# A minibinder on the helix-and-loop surface of an NlpC/P60 protein

The surface this binder covers belongs to an NlpC/P60 family protein from Alphaproteobacteria. It combines helical segments with neighbouring loops, offering acidic side chains, rings, leucines and exposed backbone. The 87-residue binder meets it mainly with its β-strands.

Target sequence: MATPQDFYDHLKPFLGLPYIWGADGPSAFDCSGFAQMALASLGLDPSGDQSADGLYRHFSDRRNGTPVLSRADVHCGTIVFYGTQRRVGHIAICLNPTLMIEAGGGGSETISVAIARATGAKVRVRRIDRRHDIVGFRRPTGLPWANNAVDPELPPGIETQ

Starting binder: MKVTLFLNGKEAKLISQAKLAEGLHVSKSYELNGFKIFLQINLEKKEVIIILRSKEEPFTEEQQKEVLEQVKKEFPDYKILMASLFD

A model of the two together, with the target as the first chain:
């Protein structure tokens, strides 16, 4: 049975890889590409290349996801969406109530490794609250661990790297 | 499954492995002399992602080819994708 730690250990090798707009991995990712790769490792990725907004719509279907309404209930595997209700523009995978893993720091202008390096756009762990435009949280249906499973152990200071 | 990998003709040590998605996704990590090799094996889609990481010197083209050819031999008919990060 897979654990939250197994999931984080699976994602950890991607840390530091550049964000590139439109990239689906493994050499570079954008936000939705990284999220889909992470979800695919759990068998939970919807088919086809999806935008962050598309993933929000998918996991807003109660067959595919459940809303998480309190930060204390955010656990490893919960998905956080950023933007507006009309247009979700960014997505990340939460690791615990405080931290998420993302391909972040980029946008449509991040079209090369050089630009990504200059702006710090990469696969990274950051605080969920680094952005203030949270639309909502969704727990995907079919996570292999219970809601009360222990979240992954993370090195101190990983969110500043 | 057991996957043995060589780098520079020497066996890399298997450091860890995990099974995800009810065993349909397998991750393995290997190390030799500061070179790290991660395999992300998707048995359902028949796909392997190789991630090469190092800090002191980058994997050479010959080393990347060495790893790639071993993975292709172990997983015939799989789609093989590879990324390298030197940091």
């Amino acid at each position: 049975m897979a654990t939250p730690q197994d999931f984080y250990d699976h994602l950890k090798p991607f840390l530091g890889l550049p964000y590139i707009w439109g990239a689906d991995g493994p050499s570079a990712f954008d936000c939705s590409g990284f999220a889909q790769m992470a979800l695919a490792s759990l068998g939970l990725d919807p088919s086809g290349d999806q935008s962050a907004d598309g993933l929000y719509r998918h996991f807003s279907d109660r067959r595919n996801g459940t809303p998480v309404l309190s930060r204390a209930d955010v656990h490893c595997g919960t998905i956080v969406f950023y933007g507006t209700q009309r247009r979700v523009g960014h997505i990340a995978i939460c690791l615990n109530p405080t931290l998420m893993i993302e391909a972040g720091g980029g946008g449509s202008e991040t079209i090369s490794v050089a630009i990504a390096r200059a702006t710090g756009a990469k696969v990274r762990v950051r605080r969920i609250d680094r952005r203030h435009d949270i639309v909502g949280f969704r727990r995907p249906t079919g996570l292999p661990w219970a809601n009360n499973a222990v979240d992954p152990e993370l090195p101190p200071g990983i969110e500043t790297q | 499954m057991k996957v043995t990998l060589f780098l520079n003709g020497k066996e890399a040590k298997l450091i860890s492995q995990a099974k995800l998605a009810e065993g349909l996704h397998v991750s393995k990590s290997y190390e030799l002399n500061g070179f790290k090799i991660f395999l992300q094996i998707n048995l359902e889609k028949k796909e392997v992602i190789i991630i090469l990481r190092s800090k002191e010197e980058p994997f050479t083209e010959e080393q990347q080819k060495e790893v790639l050819e071993q993975v292709k031999k172990e997983f015939p008919d799989y789609k093989i994708l590879m990324a390298s990060l030197f940091d």

All structures and binding outcomes here are computed, not measured in a laboratory. Each trial changes the binder and is compared with the parent sequence, the best design up to that point.

## Trial 1: arginine 53 to lysine

The lysine 53 variant, modelled with the target, seemingly binds about as well as the parent sequence, which stays. On the fourth strand, lysine repeats arginine's hydrogen bonds to the backbone of target Pro13 and Leu15 and still rests against Pro13. Either long, basic side chain apparently serves.

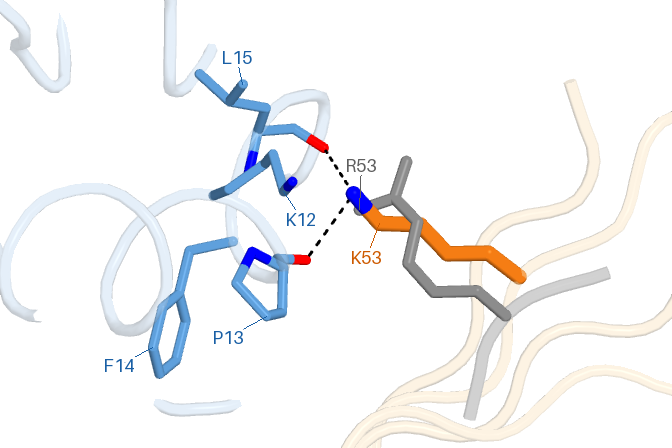
Arginine 53 to lysine near target Pro13 and Leu15, with the old side chain gray, the new one orange and target residues blue. These views use one predicted model apiece and draw its polar contacts as dashes; the description keeps to bonds found in a majority of the models.

## Trial 2: arginine 53 to isoleucine

The isoleucine 53 variant has a far lower predicted affinity and is discarded. Isoleucine still touches target Pro13, but its hydrocarbon side chain cannot make the two hydrogen bonds. Binder Gln40 also loses its bond to the target His10 backbone. Together with the lysine result, this suggests that position 53 needs a hydrogen-bond donor.

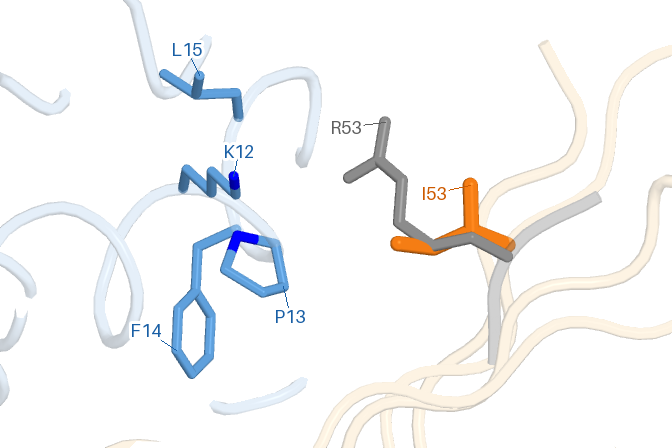
Arginine 53 to isoleucine beside target Pro13 and Leu15.

## Trial 3: alanine 18 to isoleucine

Once alanine 18 becomes isoleucine, the predicted interaction strengthens, and the change is kept. From the first strand, alanine reaches only target Asp6, whereas isoleucine also reaches Asp9. The larger side chain probably covers more of the helix, since even acidic residues offer carbon atoms to pack against.

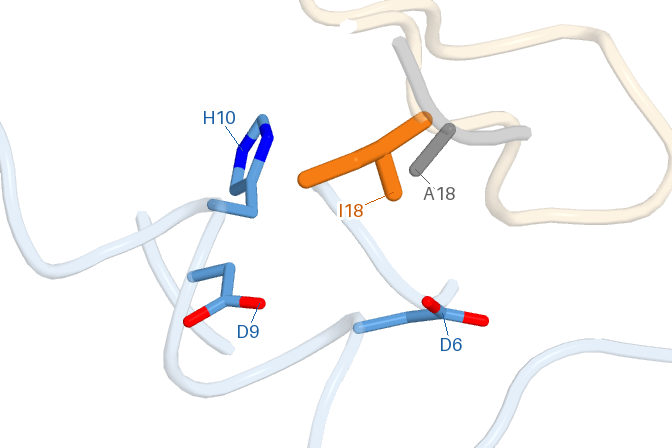
Alanine 18 to isoleucine beside target Asp6, Asp9 and His10.

## Trial 4: alanine 21 to asparagine

Modelled in the complex, the asparagine 21 variant appears to bind more strongly and becomes the parent sequence. Both versions of this loop residue contact target Leu42, so the gain may be indirect. Binder Ile18 and His25 now meet target His10, and binder Leu20 reaches Leu42, although binder Ile49 and Leu81 leave target Pro26.

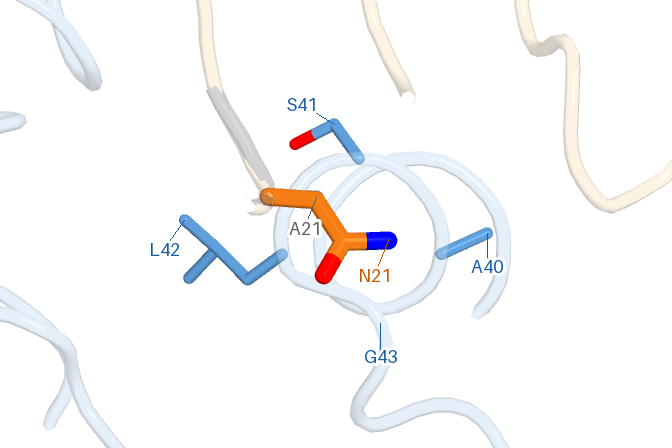
Alanine 21 to asparagine near target Ser41 and Leu42.

## Trial 5: isoleucine 49 to leucine, leucine 81 to valine, alanine 83 to serine

This triple variant has a similar predicted affinity and is not retained. On the fourth strand, Leu49 keeps target Phe14 and adds Pro26 and Ser27. On the fifth, Val81 trades target Ile20 for Pro26, while polar Ser83 loses Ile20 and only grazes Leu17. Gains and losses may cancel.

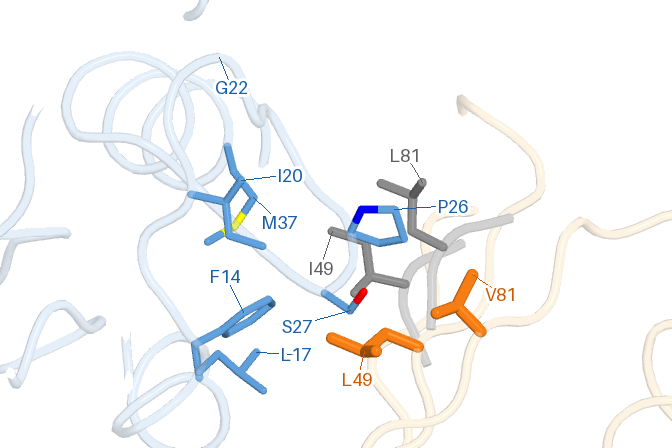
Isoleucine 49 to leucine and leucine 81 to valine near target Phe14, Ile20 and Pro26.

## Trial 6: phenylalanine 38 to isoleucine, glutamine 40 to lysine, leucine 81 to histidine

With these three changes, the modelled interaction weakens, so the parent sequence stands. On the third strand, Ile38 still meets target Pro13, and Lys40 retains the hydrogen bonds to His10. Binder His81 keeps target Ile20 and adds Gly22. Binder Leu20 loses target Asp6 and Leu42, but it does so in trial 5 too, so the contacts identify no clear cause.

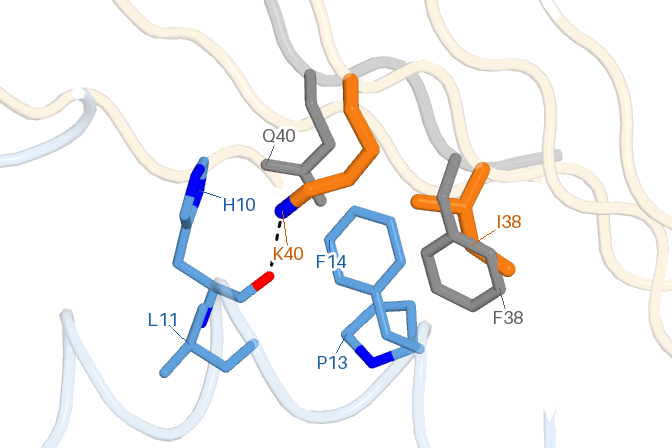
Glutamine 40 to lysine and phenylalanine 38 to isoleucine beside target His10, Pro13 and Phe14.

## Trial 7: histidine 25 to methionine, phenylalanine 38 to histidine, serine 84 to alanine

In the model, this variant seems no different as a binder and is set aside. Met25, on the second strand, covers target His10 and Ser41 as histidine does. Binder His38 keeps a ring against target Pro13, and Ala84 gives up only a glancing contact with Leu17. The main packing at these positions survives.

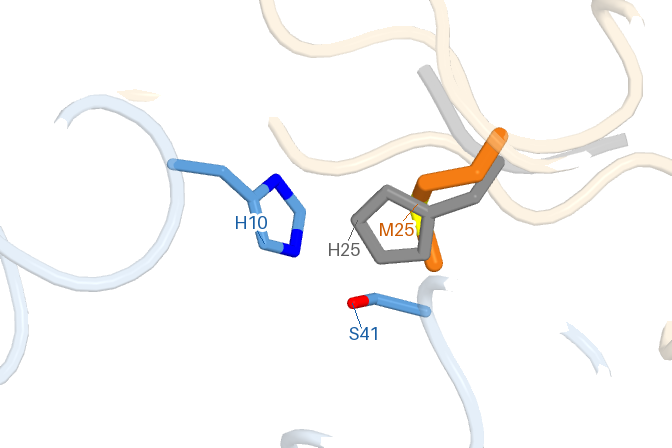
Histidine 25 to methionine beside target His10 and Ser41.

## Trial 8: methionine 82 to glutamine

The glutamine 82 variant roughly matches the parent sequence in predicted affinity and is not adopted. This fifth-strand position loses a backbone-to-backbone hydrogen bond with target Trp21 and only brushes Pro26 and Ser27. Binder Ile49 and Leu81 regain Pro26, perhaps compensating.

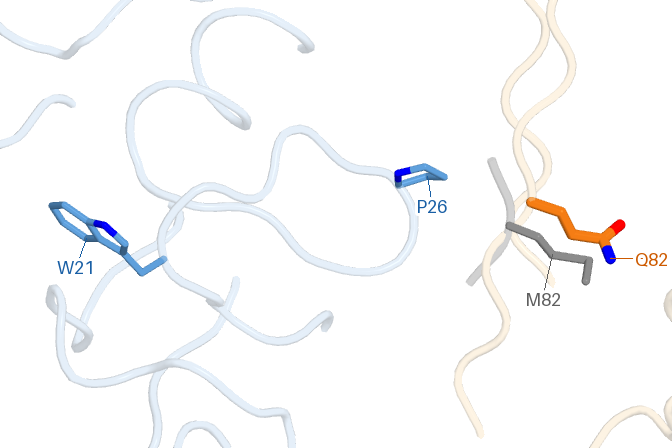
Methionine 82 to glutamine near target Trp21 and Pro26.

## Trial 9: valine 3 to isoleucine

Changing valine 3 to isoleucine preserves the computed interaction, and valine stays. Neither version of this loop residue makes lasting contact with the target, so the extra carbon presumably has nothing there to engage.

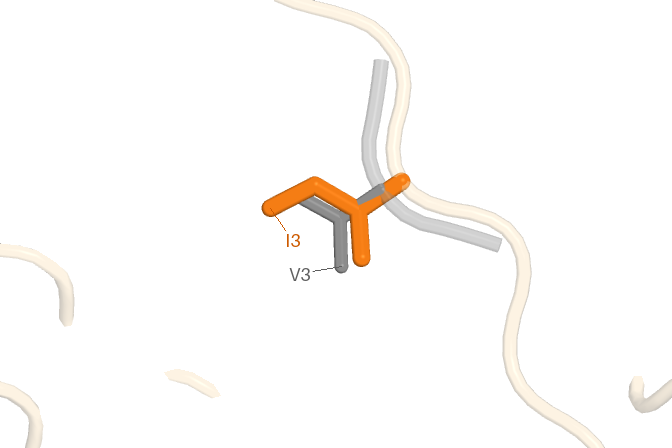
Valine 3 to isoleucine, with no target residue near enough to draw.

## Trial 10: methionine 82 to isoleucine

The modelled isoleucine 82 variant looks about as strong a binder as the parent sequence, which remains in place. It keeps the backbone bond to target Trp21, and both it and binder Leu81 now lie against that tryptophan. Neither this added packing nor the bond's loss with glutamine appears to matter much.

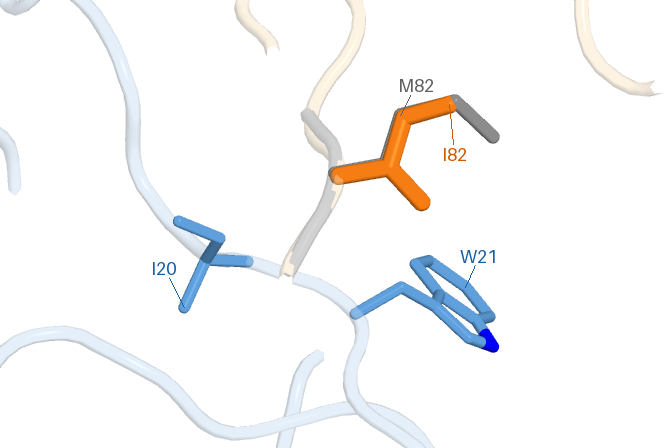
Methionine 82 to isoleucine beside target Ile20 and Trp21.

## Trial 11: glutamine 40 to arginine

Predicted affinity is similar for the arginine 40 variant, so glutamine stays. Arginine keeps the hydrogen bonds to target His10 and the contact with Phe14, and its longer chain adds packing against His10 and Pro13. Binder Ile18 meanwhile leaves His10.

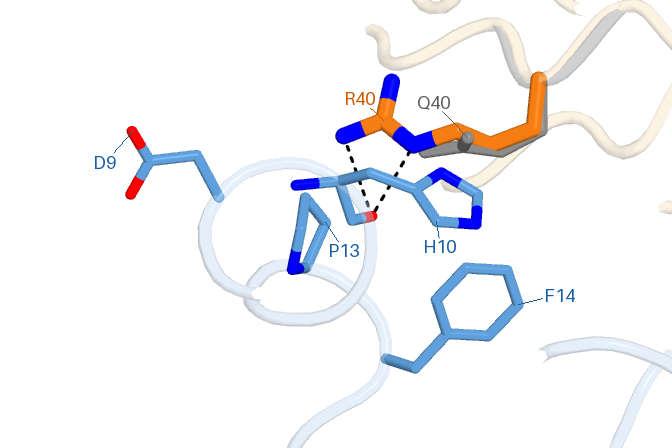
Glutamine 40 to arginine beside target His10, Pro13 and Phe14.

## Trial 12: leucine 20 to aspartate

Once leucine 20 becomes aspartate, the predicted interaction is severely undermined, and the change is dropped. From the first strand, leucine spans target Asp6, His10, Ser41 and Leu42, while aspartate merely skims Met1 and Ser41. Neighbouring binder Ile18 and Asn21 lose contacts too. A charged group is probably costly to bury here, and Asp6 may also repel it.

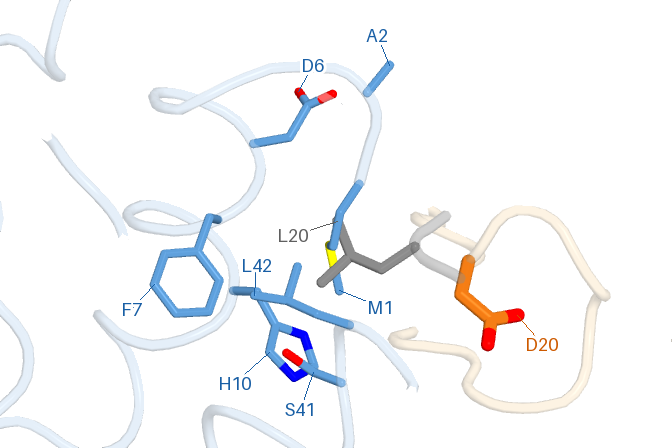
Leucine 20 to aspartate near target Asp6, His10, Ser41 and Leu42.

## Trial 13: glutamine 40 to isoleucine

The isoleucine 40 variant is seemingly unchanged in modelled binding and is not carried forward. It forfeits the hydrogen bonds to target His10 but still contacts Phe14. Unlike those at position 53, these bonds appear dispensable.

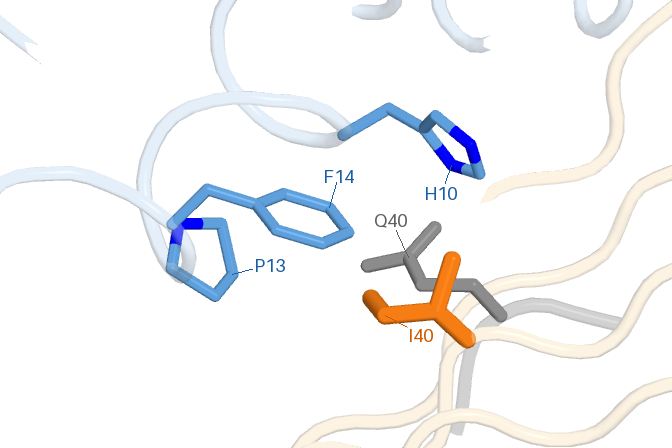
Glutamine 40 to isoleucine beside target His10 and Phe14.

## Trial 14: histidine 25 to asparagine, serine 27 to glutamate, isoleucine 51 to asparagine

This variant has a far lower predicted affinity and is abandoned. The model cannot place it reliably, so its contacts are unknown. In the parent sequence, His25 meets target His10 and Ser41, Ser27 grazes His10, and fourth-strand Ile51 covers Pro13, Phe14 and Leu17. Polar asparagine plausibly suits that hydrophobic patch poorly, but no change is tested alone.

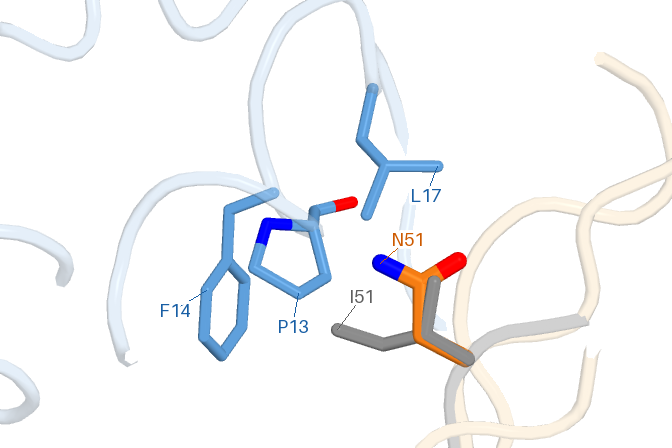
Isoleucine 51 to asparagine, laid onto the parent sequence's pose, near target Pro13, Phe14 and Leu17.

## Trial 15: glutamate 22 to glycine, histidine 25 to methionine, glutamate 44 to lysine

These changes together strengthen the computed interaction, and all three are kept. Binder Met25 again covers target His10 and Ser41. In the binder's loops, position 22 has no steady target contact before or after, and position 44 loses a faint one with Gly43. Binder Ile49 and Leu81 regain target Pro26, but this also happens without benefit in trial 7, so the contacts leave the gain unexplained.

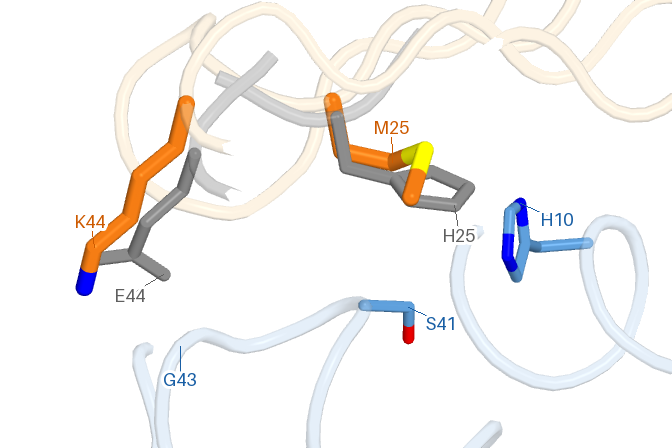
Histidine 25 to methionine and glutamate 44 to lysine near target His10, Ser41 and Gly43.

## Trial 16: leucine 20 to arginine, lysine 45 to glutamine, arginine 53 to glutamate

When modelled, this variant seems a far weaker binder and is not kept. No dependable binding arrangement emerges. It puts a charge in place of Leu20 and removes the donor at position 53, where glutamate would likely repel the target's backbone carbonyls. Either could be responsible, while the replaced loop residue, Lys45, only brushes target Ala40.

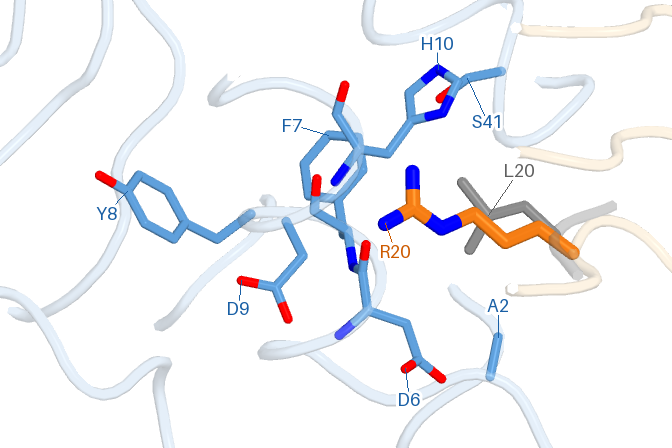
Leucine 20 to arginine, laid onto the parent sequence's pose, near target Asp6, His10 and Ser41.

## What the target wants from a binder

The best design comes from trial 15 and carries Ile18, Asn21, Gly22, Met25 and Lys44. It is predicted to bind far better than the starting binder, with a confidently modelled interface.

Final binder: MKVTLFLNGKEAKLISQIKLNGGLMVSKSYELNGFKIFLQINLKKKEVIIILRSKEEPFTEEQQKEVLEQVKKEFPDYKILMASLFD

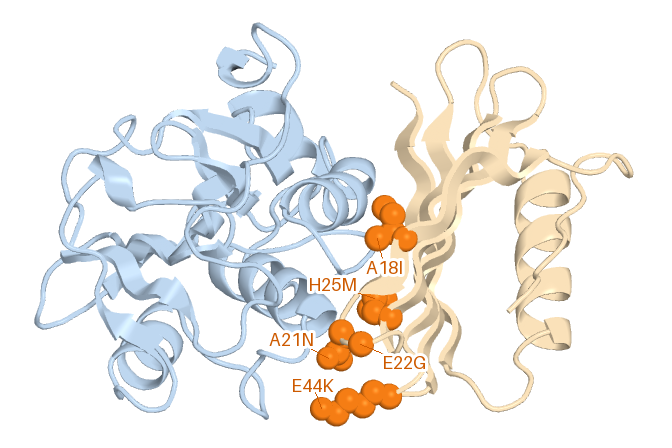
The final complex, with the target pale blue, the binder pale orange and side chains that differ from the start as orange spheres.

The predictions favor a hydrophobic residue at binder position 20, spanning target Asp6, His10, Ser41 and Leu42, and a long, basic donor at 53 for the backbone of target Pro13 and Leu15. They prefer isoleucine to alanine at 18, against target Asp6 and Asp9, and asparagine to alanine at 21, beside Leu42.

Binder Met25 and Phe38 meet target His10 and Pro13, respectively, while nonpolar residues at 49, 51, 81, 83 and 85 cover the patch formed by target Pro13, Phe14, Leu17 and Pro26. None of these is tested alone. Positions 40 and 82 tolerate both polar and nonpolar side chains.

The predictions argue against charge at 20, against removing the donor at 53 and, less certainly, against making 51 polar.